# Side-chain swaps in a minibinder against a Halobacteroides halobius histidine kinase

The target was a histidine kinase from Halobacteroides halobius, possibly a single domain of it.

Target sequence: MVQLGKKKEIFDYIMSVTKDLKQINLKQLQTSDSILDSILIPKKIEAKQLGIELIYQIDPGIEEIKLSLNKIFRIVSNLVDNAVDAIEVNNEGTEQIRVEGIKEDERYILSIYNTGSYIEPKLLDDLFKAGVSSKGRERGYGLYIVNSLVEQGHGEIEVKSDKDYGTEFKCYFSLK

Starting binder: DDDEDDILVFIVFRIYGELKYEGFHSEEAEKLYRRATRALYDGDIDEALRIAAELAPVLRAMIEELRRQQ

Predicted starting complex, target first:
């Protein structure tokens, strides 16, 4: 547990830094006013430095998913990192990542799509297993963690991969 | 803890992202960012917040340098 007094000091300091930043006219990068902007803006900038265009569109209602926001952020962050890693291995020219949050009827869908990668159908069943090769990488806790978090939210995860189109991961969450 | 701690960490990440967009680079900030990111994704929210608290003054220094260039 963080000490209460220290936590308030940290909060106050962080908010004061935010205030300082607001006093400077910075170019805004936001493509939507989303709760996920705090993850996706840093990822968009990192991707741009690698020659990857990250675009996103997030419908309202993500907070209705029956997972804590931290777990939702971890799902999205890990899937974006996976997409970046996939493109770096296969990268020729300009590639794209698209992140979508889609509210349909009584469910919410998180979709992360990337160009420039292909996963053979026979490998799809193994994607979410904890691998012996995941040791020590800054990015690589990846798909095993995503699968575990989606299961905690009683959701389902689907992957589609096509040689010409790329790879898409979809997480489906019931809102009932 | 609760969603508020997570959000504080992510606010710090957004500040860093906006500064990088303006062209500012800091090896110290990048190192702390990567450590905080790992702690957060490992589920250690207290550690992530502690590291974010170390990152915040580095970000303030970057903001002050940007301010001097205006």
């Amino acid at each position: 547990m963080v000490q209460l007094g220290k936590k308030k000091e940290i909060f106050d300091y962080i908010m004061s830094v935010t205030k300082d930043l607001k006093q400077i006219n910075l170019k805004q990068l936001q493509t939507s006013d989303s709760i996920l902007d705090s993850i996706l803006i840093p990822k968009k900038i990192e991707a741009k430095q690698l020659g990857i265009e990250l675009i996103y569109q997030i419908d309202p209602g993500i907070e209705e998913i029956k997972l804590s926001l931290n777990k939702i952020f971890r799902i999205v962050s890990n899937l974006v990192d996976n997409a970046v890693d996939a493109i770096e291995v296969n990268n020729e020219g300009t590639e794209q990542i698209r992140v979508e949050g889609i509210k349909e009827d009584e469910r919410y869908i998180l979709s992360i799509y990337n160009t420039g990668s292909y996963i053979e159908p026979k490998l799809l069943d193994d994607l979410f297993k904890a691998g012996v090769s995941s040791k020590g990488r800054e990015r690589g806790y990846g798909l095993y963690i995503v699968n575990s978090l989606v299961e905690q939210g009683h959701g389902e995860i689907e992957v589609k991969s096509d040689k010409d189109y790329g790879t898409e991961f979809k997480c489906y969450f019931s809102l009932k | 803890d609760d969603d508020e701690d997570d959000i504080l960490v992510f606010i710090v990440f957004r500040i860093y992202g906006e500064l990088k967009y303006e062209g500012f680079h800091s090896e110290e900030a990048e190192k702390l960012y990567r450590r905080a990111t790992r702690a957060l994704y490992d589920g250690d929210i207290d550690e992530a917040l502690r590291i974010a608290a170390e990152l915040a003054p580095v970000l303030r220094a970057m903001i002050e340098e940007l301010r001097r260039q205006q």

Every structure here was predicted, and every verdict on binding was inferred from those predictions rather than measured.

## 1. E4→D + F13→Y

The candidate with E4→D + F13→Y was far less likely to bind than the starting template, by the model. In the binder's first helix, E4 had no steady contact and F13 only grazed target S38 and P42. The candidate could not be placed reliably, so neither swap could be singled out.

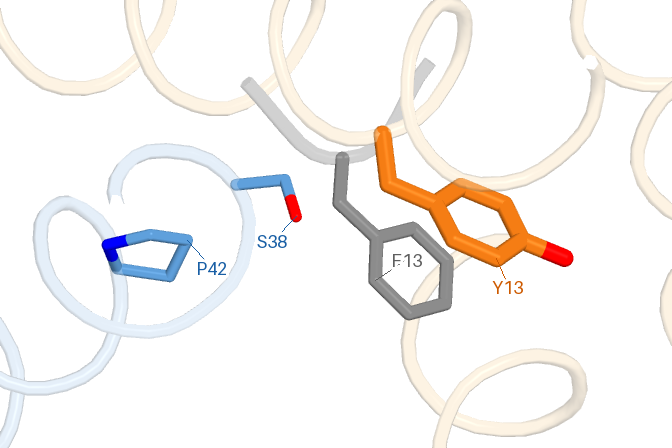
F13→Y beside target S38 and P42, with the old side chain gray, the new one orange and target residues blue. Dashes in these pictures mark polar contacts in a single prediction; the discussion ignores those that don't recur across predictions.

## 2. F10→M

F10→M underperformed the template in silico. The binder's F10, in helix 1, had rested against target S38, I39 and F73. No dependable pose emerged with methionine, whose flexible chain probably filled that largely hydrophobic site less well than a flat ring.

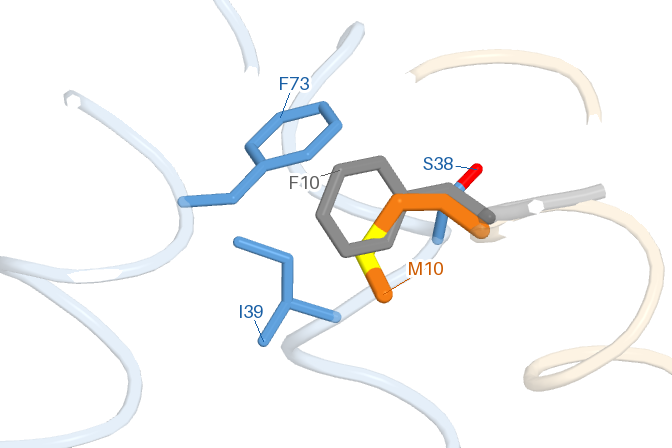
F10→M with target S38, I39 and F73.

## 3. K20→E

By the model, K20→E made the binder less likely to bind. This helix 1 lysine had lain against target I45 and formed a salt bridge with target E46. The new pose was uncertain, but replacing that attraction with repulsion was a plausible cause.

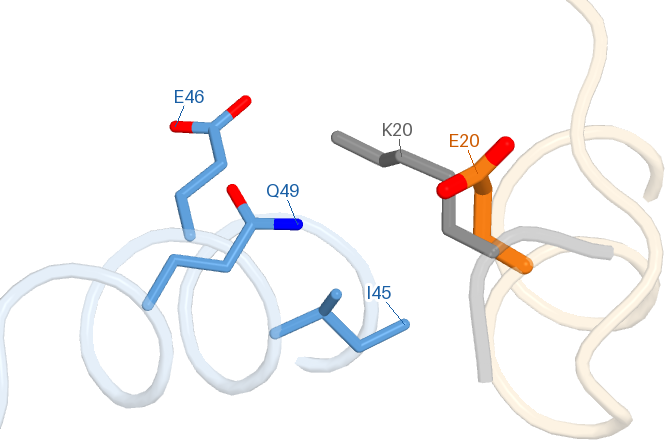
K20→E near target I45, E46 and Q49.

## 4. E64→R + R67→K

Together, E64→R + R67→K outperformed the template in silico and were carried forward. Both sat in helix 3. E64 had made no lasting contact, whereas R64 brushed target D20, and K67 preserved the old packing on target I24. Trading an acid for a base near D20 may have helped, although the swaps were not tested separately.

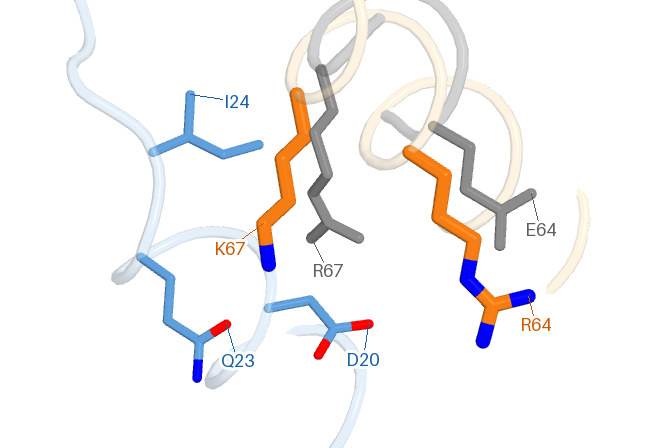
E64→R and R67→K by target D20, Q23 and I24.

## 5. A53→E

A53→E underperformed by a wide margin in silico, so alanine stayed. Old and new side chains both met target I10 from helix 3, but glutamate presumably put too much bulk and charge against a nonpolar surface. Farther away, binder Y21 and E22 lost their hold on target K27.

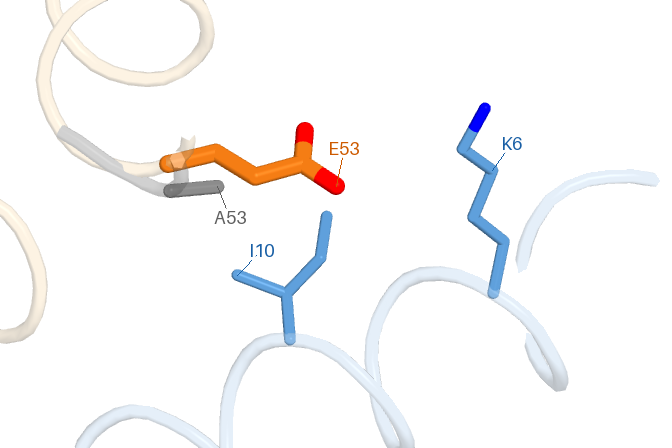
A53→E next to target K6 and I10.

## 6. G17→A + K67→E

With G17→A + K67→E, the model rated the candidate less likely to bind than the template. In helix 1, alanine packed on target I41 and P42, which glycine had only skimmed. E67 gave up target I24 and brought a negative charge close to target D20. Either repulsion there or crowding at position 17 could have been responsible.

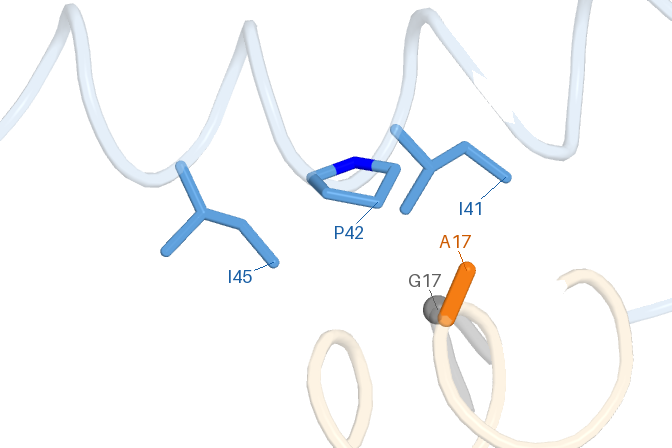
G17→A against target I41, P42 and I45.

## 7. Y41→M

Y41→M was more likely to bind, by the model, and became the template. The helix 2 tyrosine had hydrogen-bonded to target K43 and D81 and leaned on S77. Methionine surrendered those bonds but packed on target F73, S77 and N78, keeping the backbone hydrogen bond to R74. The broader packing apparently outweighed the polar contacts lost.

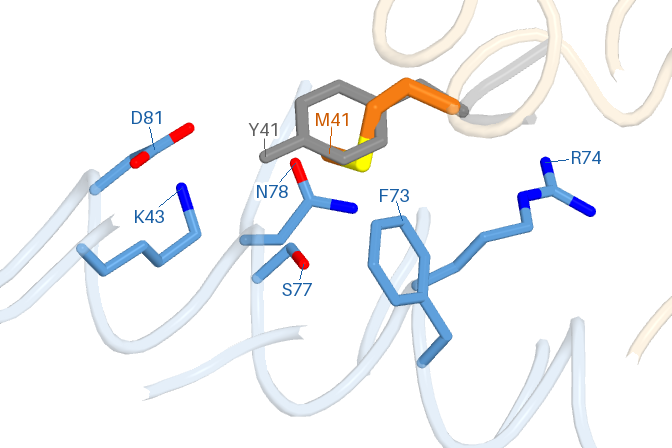
Y41→M among target K43, F73, R74, S77, N78 and D81.

## 8. Y21→E + P57→M

In silico, Y21→E + P57→M badly underperformed the template. Binder Y21, in helix 1, had covered target K27, L29 and I45 and hydrogen-bonded to the Q28 backbone. Glutamate formed a salt bridge with K27 and retained I45, but lost L29 and Q28. In helix 3, M57 met target Y13 as proline had. The missing ring was the likelier culprit, though the pairing left that unproven.

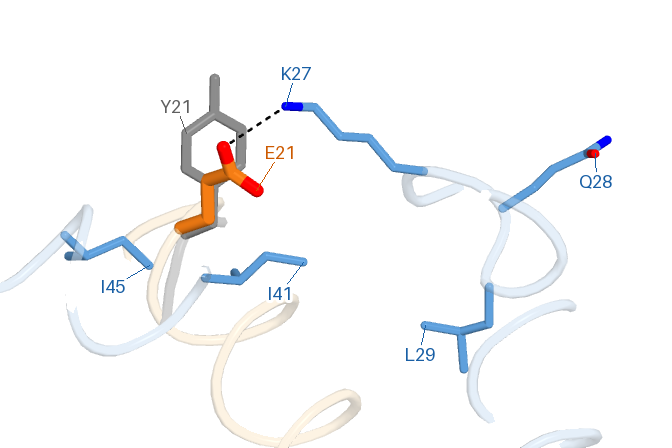
Y21→E with target K27, Q28, L29, I41 and I45.

## 9. I7→R + T37→Y

The I7→R + T37→Y candidate outperformed the template in silico and replaced it. In helix 1, R7 packed on target L69 just as isoleucine had. In helix 2, T37 had scarcely reached target F73, whereas tyrosine lay against K43, F73 and S77 and hydrogen-bonded to K43 and D81. It thus recovered the polar partners lost with binder Y41, an attractive explanation, although neither swap was tried alone.

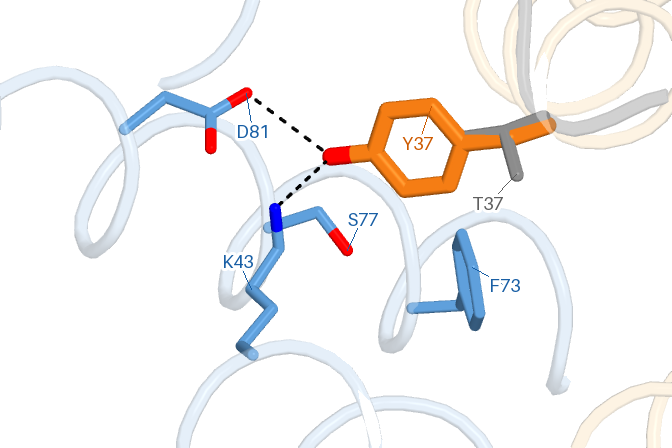
T37→Y beside target K43, F73, S77 and D81.

## 10. L8→G

L8→G left the binder less likely to bind, by the model, and was discarded. Leucine had packed on target F11 and I14, which glycine hardly reached. Nearby, binder D5 lost its salt bridge to target K7, and binder D6 let go of target N70. Glycine probably both removed hydrophobic cover and loosened helix 1.

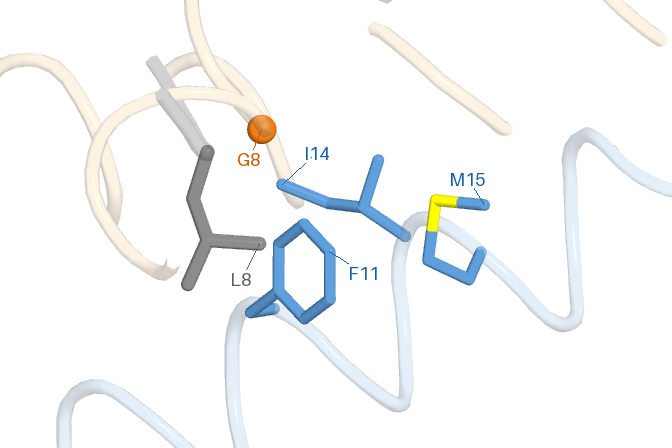
L8→G facing target F11, I14 and M15.

## 11. I45→Y + R60→V

The model found I45→Y + R60→V much less likely to bind than the template. Both were in helix 3. Y45 kept isoleucine's contact with target N70 and added packing and a hydrogen bond to R74. Binder R60 had spanned target Y13, S16 and V17, hydrogen-bonding to S16 and forming a salt bridge with D20, while valine reached only V17. That loss likely mattered, but Y45 may have contributed.

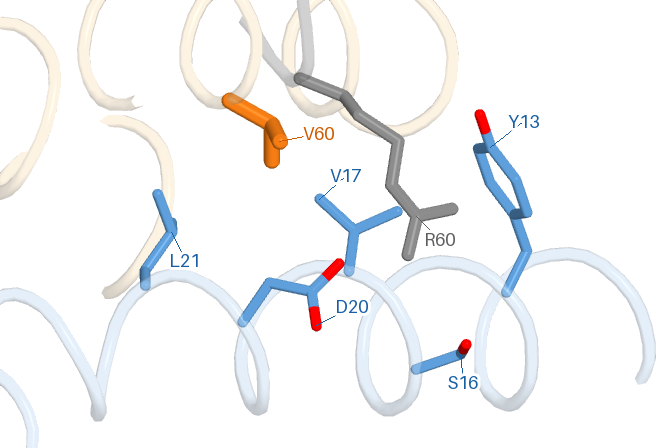
R60→V with target Y13, S16, V17, D20 and L21.

## 12. R60→E

On its own, R60→E underperformed the template in silico. Glutamate still packed on target Y13 and V17 and hydrogen-bonded to Y13, but it lost S16 and faced D20 with a like charge. Binder K67 picked up a salt bridge to D20, evidently too little to make up for the arginine.

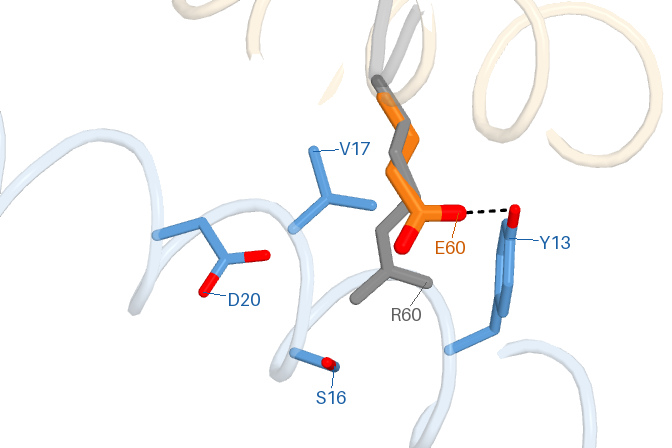
R60→E near target Y13, S16, V17 and D20.

## 13. R14→I

R14→I made the candidate more likely to bind, by the model, and it became the template. The helix 1 arginine had packed on target D37, S38 and I41, with a salt bridge to D37. Isoleucine kept only the packing on D37 and S38, while binder R7 gained a salt bridge to target E63. The local contacts did not explain the improvement, though a compact side chain may have let the helix settle differently.

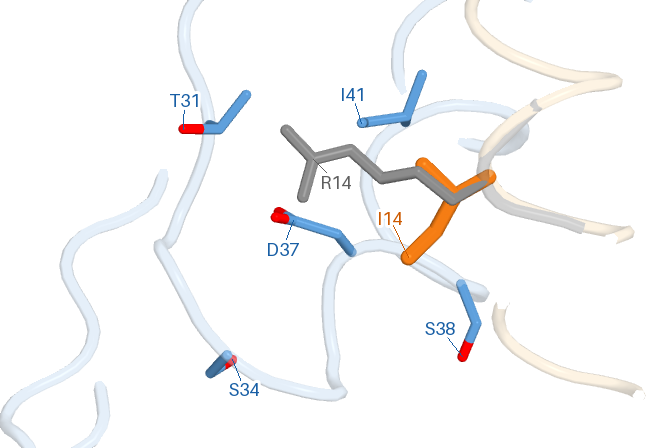
R14→I alongside target T31, S34, D37, S38 and I41.

## 14. R7→F + I14→R

Combined, R7→F + I14→R underperformed in silico, leaving the template unchanged. F7 moved onto target I35, abandoning arginine's contacts with E63 and L69. Binder R14 regained its salt bridge to target D37. The result agreed with the earlier preference for isoleucine at 14, so it could not establish that F7 was harmful.

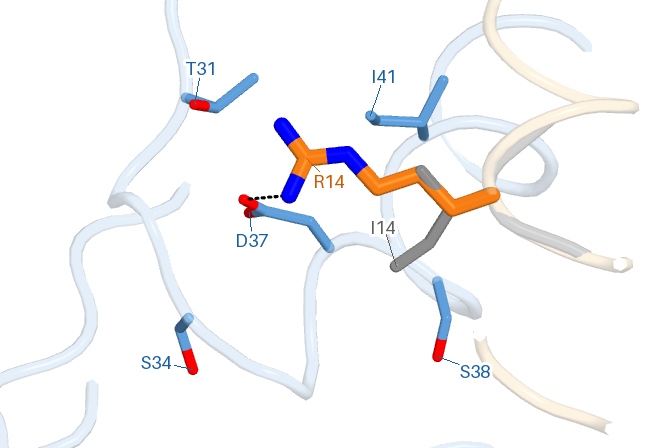
I14→R with target T31, S34, D37, S38 and I41.

## 15. L8→Y

By the model, L8→Y was about as likely to bind as the template, which kept its leucine. Tyrosine maintained the packing on target F11 and I14 and extended to M15. Taken with the glycine result, this suggested that the patch needed covering but did not reward extra bulk.

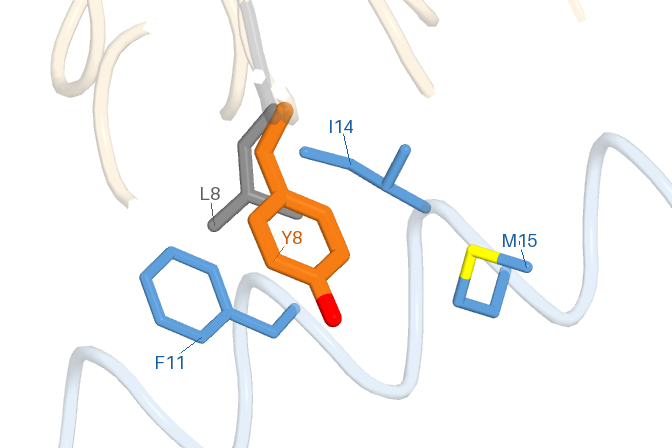
L8→Y against target F11, I14 and M15.

## 16. R60→E

Tried on the newer template, R60→E again underperformed in silico. This time glutamate held only target Y13, through packing and a hydrogen bond, and lost S16, V17 and D20. The repeat supported the inference that this site suited a long, positive side chain.

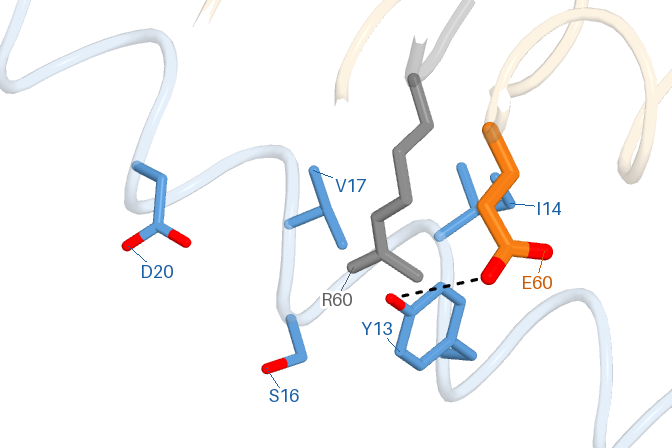
R60→E by target Y13, I14, S16, V17 and D20.

## 17. L40→V

L40→V performed about level with the template in silico and was not kept. Both helix 2 side chains packed on target F73. The backbone hydrogen bond from position 40 to target N70 disappeared, while binder D6 and F10 gained contacts with N70, perhaps compensating.

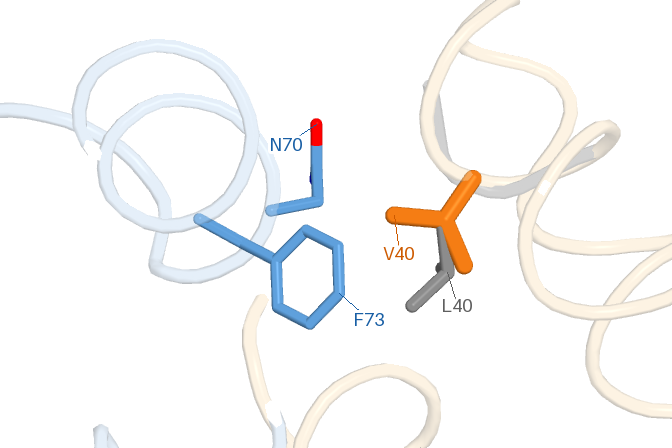
L40→V beside target N70 and F73.

## The final design and what this target wants

The best design was candidate 13, carrying I7→R + R14→I + T37→Y + Y41→M + E64→R + R67→K. By the model it was far more likely to bind than the starting design, and its interface was confidently predicted.

Final binder: DDDEDDRLVFIVFIIYGELKYEGFHSEEAEKLYRRAYRALMDGDIDEALRIAAELAPVLRAMIRELKRQQ

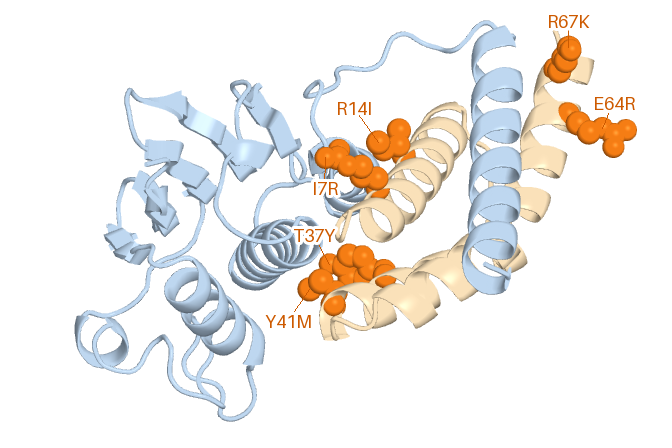
The final complex, with the target pale blue, the binder pale orange and side chains that differ from the start shown as orange spheres.

The predictions favored nonpolar cover on the target's hydrophobic patches: phenylalanine at binder position 10 and methionine at 41 around target F73, and leucine or tyrosine at 8 over target F11 and I14. Leucine and valine served about equally at 40. Isoleucine beat arginine at binder position 14, despite the lost salt bridge.

Near target D20 and E46, the predictions favored positive side chains, especially binder R60 and K20. With less certainty, because their swaps came in pairs, they also favored tyrosine at 21 against the target's K27–L29 loop, tyrosine at 37 reaching target K43 and D81, and basic residues at 7, 64 and 67.

The changes to avoid, by the model, were acids facing the target's acids, glutamate in place of the small alanine at 53 against target I10, and glycine at 8. Several losing candidates also shed contacts between binder Y21 or E22 and target K27, so that grip appeared worth preserving even when swapping distant residues.